The target is a four helix bundle protein from an Acidobacteriaceae bacterium. Its site is a helical surface where exposed aromatic side chains lie among charged and polar ones, and the starting design, a 63-residue minibinder, meets it mainly with its first and third helices. All structures and outcomes here are computed predictions, with no binding measurements behind them.

Target sequence: MSRITFWDGGRLALLAFTLHFVASGQSFITELKSERDPAKRSEKALTFADEAFDSARTYYNRGDIHKGDAELDNMTAALNACVGSLDEAHKARLYKKAELKVAFLQRRMQGLLDNLGIQERGWAEYTSRKLDEIHDKLLDGVMRK

Starting binder: MSEEEAEEGEEMRKEFAEETVAKLVPGFSKEDQEELREIFFELLMQMSPTDARIKFLKILEAL

A model of the two together, with the target as the first chain:
Amino acid sequence: MSRITFWDGGRLALLAFTLHFVASGQSFITELKSERDPAKRSEKALTFADEAFDSARTYYNRGDIHKGDAELDNMTAALNACVGSLDEAHKARLYKKAELKVAFLQRRMQGLLDNLGIQERGWAEYTSRKLDEIHDKLLDGVMRK
Amino acid sequence: MSEEEAEEGEEMRKEFAEETVAKLVPGFSKEDQEELREIFFELLMQMSPTDARIKFLKILEAL
Repeated sequence: MSRITFWDGGRLALLAFTLHFVASGQSFITELKSERDPAKRSEKALTFADEAFDSARTYYNRGDIHKGDAELDNMTAALNACVGSLDEAHKARLYKKAELKVAFLQRRMQGLLDNLGIQERGWAEYTSRKLDEIHDKLLDGVMRK
Repeated sequence: MSEEEAEEGEEMRKEFAEETVAKLVPGFSKEDQEELREIFFELLMQMSPTDARIKFLKILEAL
């Protein structure tokens, strides 16, 4: 019998919500917080966002909507951390690098949306708009410098 | 999880609730839309956004 440690009643369900970053997010948060170079931190954040998107797509394709939604949360959190780190670093070349990666992520997000049913894609559609907002912030950073 | 990350996730869910209610019931009064936003937001804090939306749609059907 395969056991899953999530059985501990409703408390685990509540903890799962409050810990939606636990599986990959705790590792992500710890690694980002330990990186004091804001340029390197922004690059790590971009890598984590890309991995979170890939994980979300995999979960959605398997019908695990709950984990798909959670990985989109992780992606958005990582991209916000990326923008914050770029604002600290003040290097125009890094904004352009991030802008290009997020532009590609936007195209992959459209592919995901095309494969989701109407009842399953509300959060992904919302997340896609947040991704567009992040891309606009990165473009602003590129154009100012 | 940091307090800042929890606040960001909560704010995103508030915004999602506003957009979803405005899209689903634009003809309802401001008071009714506010009540429905509160109901949907409580679901969003308890379960995944997709599950919350499915449950919310069932509530709307019962109206």

## Design 1: R53H

Q: The binder's R53, in helix 3, grazes the target's I118, Q119 and G122. What does histidine do here?

A: It is predicted to boost binding, and R53H is carried forward. The binder shifts, with H53 still brushing target Q119 and G122. Such light contacts do not explain the gain.

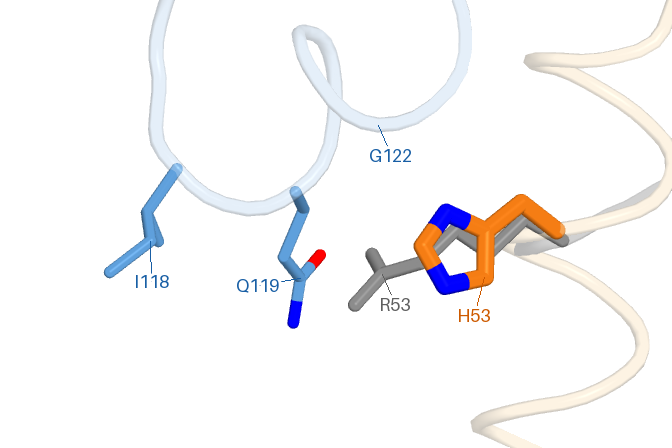
R53H, with the old side chain in gray, the new one in orange and target I118, Q119 and G122 in blue. Dashes in these pictures mark polar contacts in a single prediction; the description keeps to bonds found in a majority of the models.

## Design 2: F16Y

Q: In binder helix 1, F16 rests against the target's G122, W123 and Y126. How does tyrosine compare?

A: It scores below the best design so far and is dropped. Y16 keeps the same neighbours, but the binder moves, perhaps because the added hydroxyl fits poorly in this largely nonpolar spot.

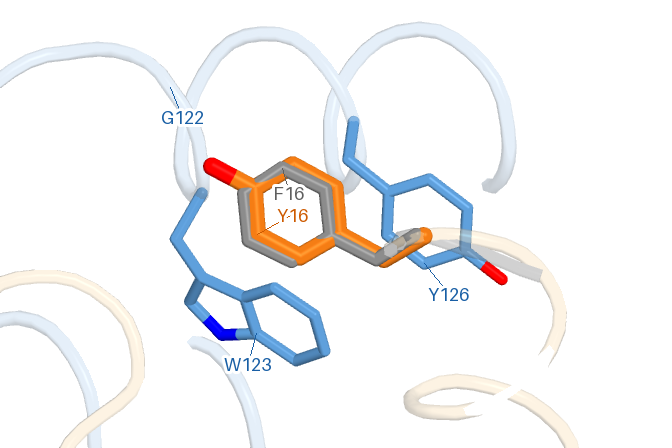
F16Y by target G122, W123 and Y126, with the old binder overlaid on the new pose.

## Design 3: I54W

Q: Binder I54, in helix 3, lightly touches target Q119 and E120. What happens with tryptophan?

A: Predicted binding diminishes, so I54 stays. W54 leans on target Q119 and the pose changes, suggesting that the bulky ring nudges the binder out of place.

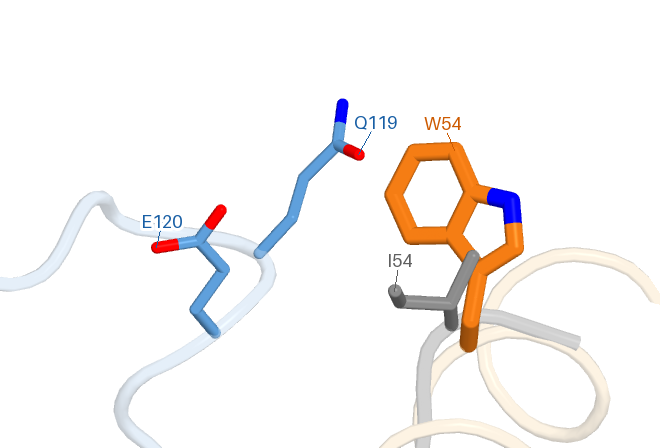
I54W beside target Q119 and E120.

## Design 4: L57I

Q: L57, also in binder helix 3, has no lasting contact with the target. What does isoleucine do?

A: The design scores about level with the best so far, and L57 is retained. Although the pose shifts, I57 also stays off the target, which probably makes its different branching unimportant.

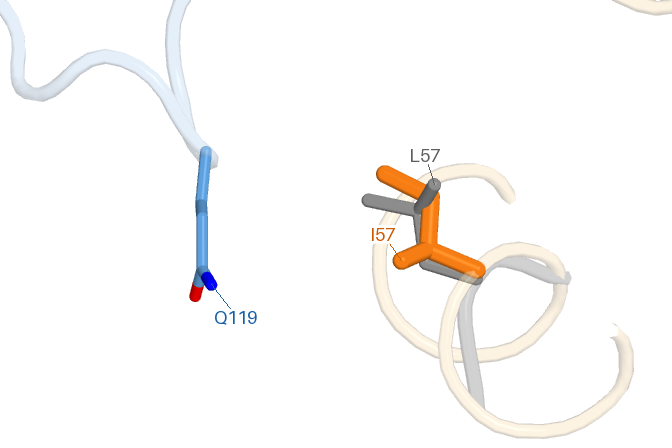
L57I with target Q119.

## Design 5: E8P

Q: Binder E8, in helix 1, skims target A77 and N80. How does proline fare?

A: It is predicted to diminish binding and is not kept. P8 loses those contacts and the binder moves. Proline lacks the backbone NH used in helical hydrogen bonds, so it may distort helix 1.

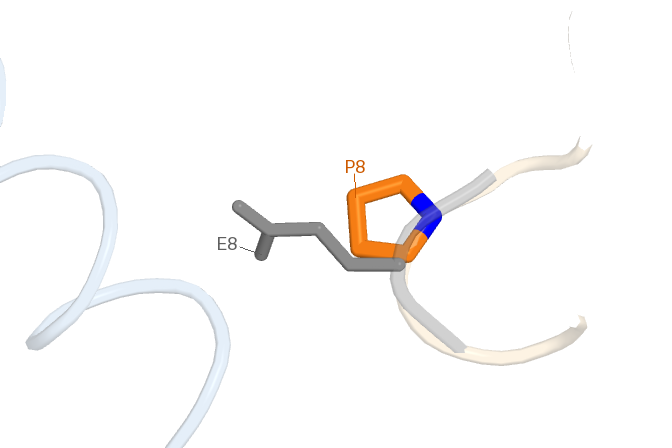
E8P, with the old binder overlaid on the new pose.

## Design 6: E8S and M12Y

Q: A turn from E8, binder M12 lies against target T76, W123 and Y126, with a backbone hydrogen bond to Y126. What if it becomes tyrosine while E8, near target A77 and N80, becomes serine?

A: The pair scores below the best design so far and is discarded. In a shifted pose, S8 makes no stable contact. Y12 keeps its contacts with target T76 and Y126, trades W123 for K130, and hydrogen bonds to N80. The larger ring or the missing glutamate could be responsible, and a new hydrogen bond evidently guarantees no gain.

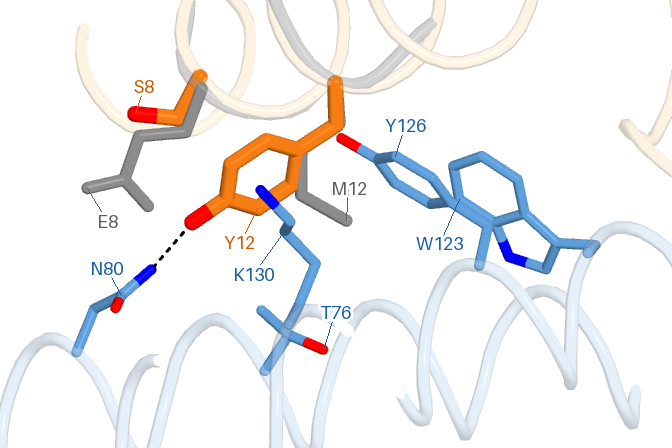
M12Y and E8S with target T76, N80, W123, Y126 and K130, the old binder overlaid on the new pose.

## Design 7: G9R and M12L

Q: In binder helix 1, G9 has no regular partner, while M12 meets target T76, W123 and Y126. What do arginine at 9 and leucine at 12 do?

A: Together they are predicted to boost binding, and both join R53H in the best design so far. R9 lies along target D73 and hydrogen bonds to N74. L12 gives up target W123 but keeps T76 and Y126, including the backbone hydrogen bond. As the binder resettles, its E8 gains a hydrogen bond to target N80.

Arginine plausibly suits the acidic surface, and both new residues favor helices, but neither substitution is tested alone.

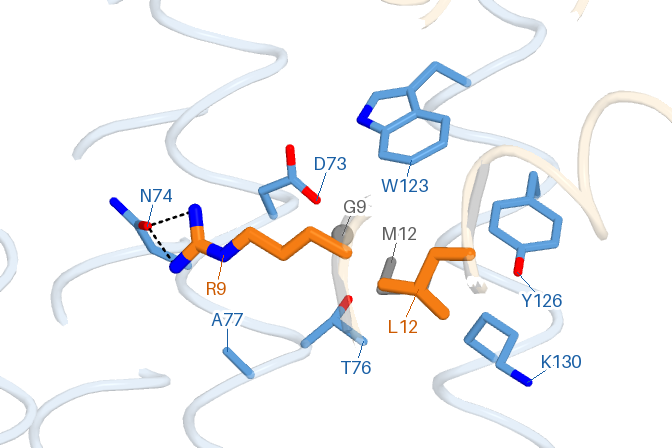
G9R and M12L with target D73, N74, T76, W123 and Y126, the old binder overlaid on the new pose.

## Design 8: E18K

Q: E18, in binder helix 1, does not engage the target. What follows from reversing its charge with lysine?

A: Predicted binding is essentially unchanged, and E18 stays. K18 finds no partner either, so the charge here seems to matter little.

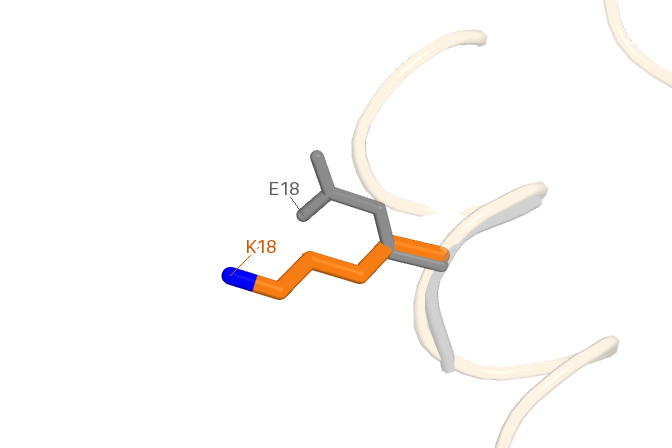
E18K on the binder.

## Design 9: E5G and E15Q

Q: In binder helix 1, E5 rests on target I29. Binder E15 sits against and hydrogen bonds to target Y126, and forms a salt bridge with K130, close to the like-charged E133. What do glycine at 5 and glutamine at 15 do?

A: This design scores far below the best so far and is set aside. G5 loses target I29. Q15 keeps its hold on target Y126, but a hydrogen bond to K130 replaces the salt bridge, and binder E19 now lies near the negative charge of target E133. Lost packing, poorer charge pairing and a more flexible helix may all contribute.

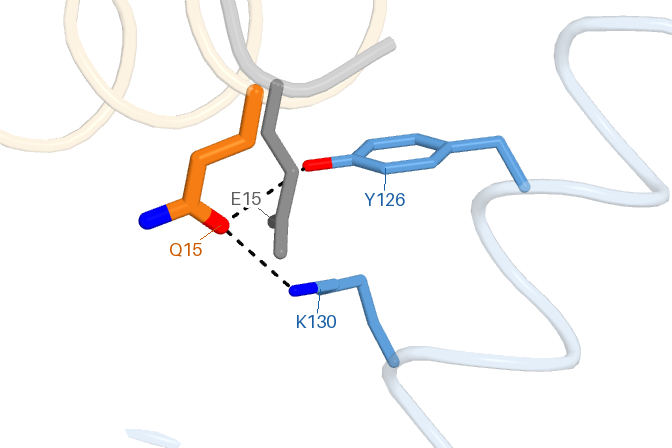
E15Q beside target Y126 and K130.

## Design 10: I54M

Q: Binder I54 now sits against target Q119. How does methionine compare?

A: The two score about the same, so I54 remains. M54 makes the same contact, and its flexible chain may be easier to accommodate than tryptophan's rigid ring.

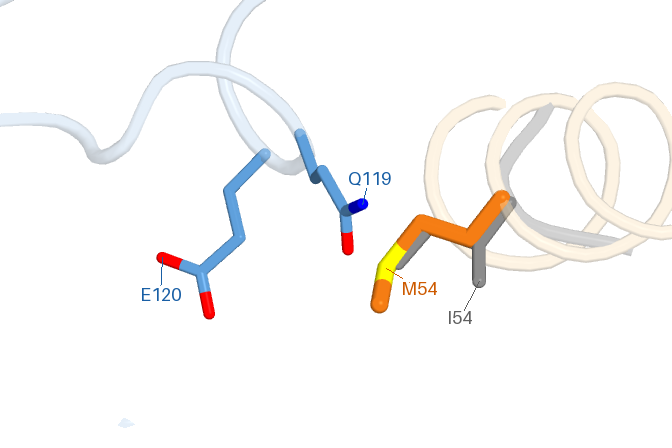
I54M beside target Q119 and E120.

## Design 11: L12K and F16L

Q: Binder L12 contacts target T76 and Y126, and binder F16 contacts target G122, W123 and Y126. What happens with lysine at 12 and leucine at 16?

A: Predicted binding diminishes sharply, and neither is kept. The binder can no longer be placed reliably, so there are no new contacts to interpret. A charge in a nonpolar contact, the loss of an aromatic ring, or both could be the cause.

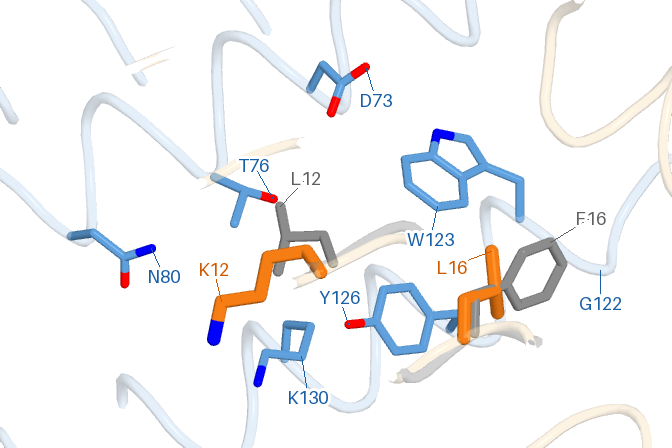
L12K and F16L laid onto the earlier pose, with target residues including T76, G122, W123 and Y126.

## Design 12: F16A

Q: What if the only substitution is alanine for binder F16, which faces target G122, W123 and Y126?

A: The design falls far below the best so far, and F16 stays. The binder's placement is again uncertain. This time the loss traces to one position, probably because a methyl group cannot fill the space of a phenyl ring.

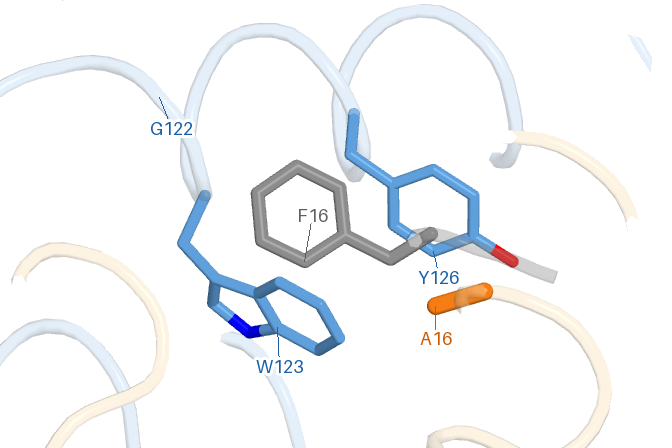
F16A with target G122, W123 and Y126.

## Design 13: A6K

Q: A6, in binder helix 1, makes no consistent target contact. What does lysine do?

A: It leaves predicted binding much as it was and is not adopted. K6 gains no contact, so the longer chain presumably stays in solvent.

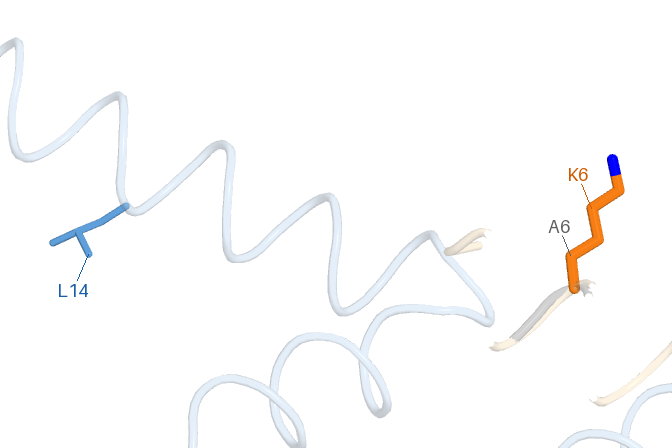
A6K with target L14.

## Design 14: R9Y and E15V

Q: Binder R9 engages target D73 and N74, while binder E15 engages target Y126 and K130. How do tyrosine at 9 and valine at 15 fare?

A: They score below the best design so far and are dropped. The binder shifts, and Y9 only grazes target D73, with no bond to N74. V15 still touches target Y126 but has neither the hydrogen bond nor the salt bridge. Polar losses at either position could explain the result.

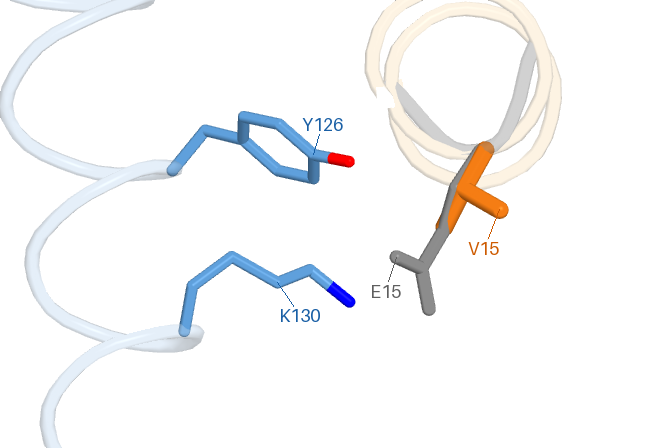
E15V by target Y126 and K130, with the old binder overlaid on the new pose.

## Design 15: E15W

Q: What if binder E15 alone, the partner of target Y126 and K130, becomes tryptophan?

A: The substitution is predicted to diminish binding, so E15 stays. In an altered pose, W15 rests on target Y126 without either polar bond. Added bulk apparently cannot replace a carboxylate that pairs with both tyrosine and lysine.

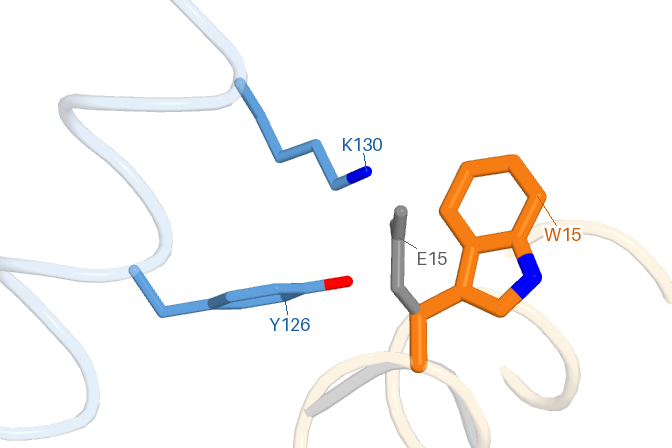
E15W by target Y126 and K130, with the old binder overlaid on the new pose.

## Design 16: F16V and P49W

Q: P49, in binder helix 3, sits against target D69 and W123, and binder F16 meets target G122, W123 and Y126. What do valine at 16 and tryptophan at 49 do?

A: The pair scores far below the best design so far and is rejected. The binder lands elsewhere, with V16 on target K96, L139 and M143, and W49 on target L139, D140 and M143. Shrinking one neighbour of target W123 while enlarging another probably spoils the original fit.

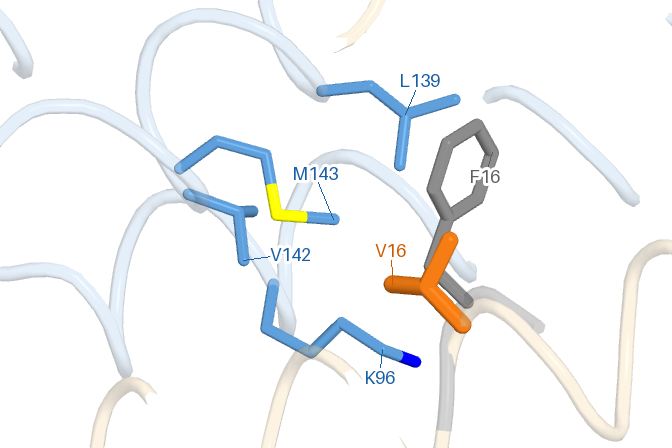
F16V with target K96, L139, V142 and M143, the old binder overlaid on the new pose.

## The final design

The best design overall is design 7, carrying G9R, M12L and R53H. It scores far above the starting binder, and its interface is predicted with confidence.

Final binder: MSEEEAEEREELRKEFAEETVAKLVPGFSKEDQEELREIFFELLMQMSPTDAHIKFLKILEAL

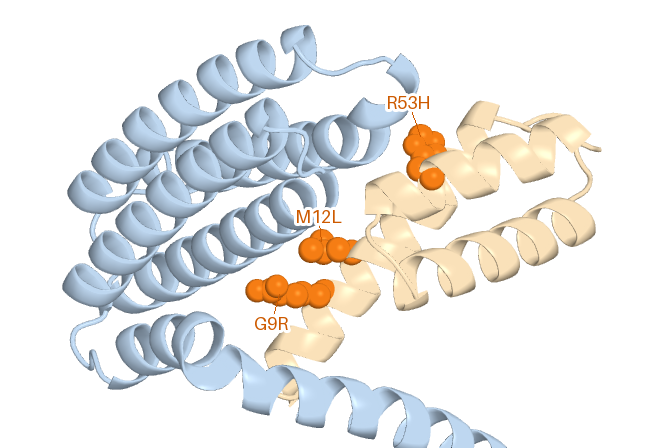
The final complex, with the target in pale blue, the binder in pale orange and side chains that differ from the start as orange spheres.

## What this target wants

The predictions favor a nonpolar centre against the target's W123 and Y126. Phenylalanine at binder position 16 is the clearest preference, since tyrosine scores below it and alanine far below. Beside it, binder L12 covers target T76 and Y126, and the compact binder P49 meets target D69 and W123.

Around that centre, the predictions favor complementary charges and hydrogen bonds. The binder's acidic E15 and E19 pair with target K130 and R129, while its basic R9 and R13 face target D73. Binder E8 bonds to target N80, binder S48 and T50 bond to target D69, and binder E5 rests on target I29. Of these, only E8 and E15 are tested singly, and the benefit of R9 is seen only together with L12. In binder helix 3, histidine is preferred to arginine at 53, and isoleucine or methionine suits 54.

The substitutions to avoid, by these predictions, are shrinking binder F16, putting proline at 8 and placing tryptophan at 15 or 54. Those tried at binder positions 6, 18 and 57, which lack target contacts, make little difference.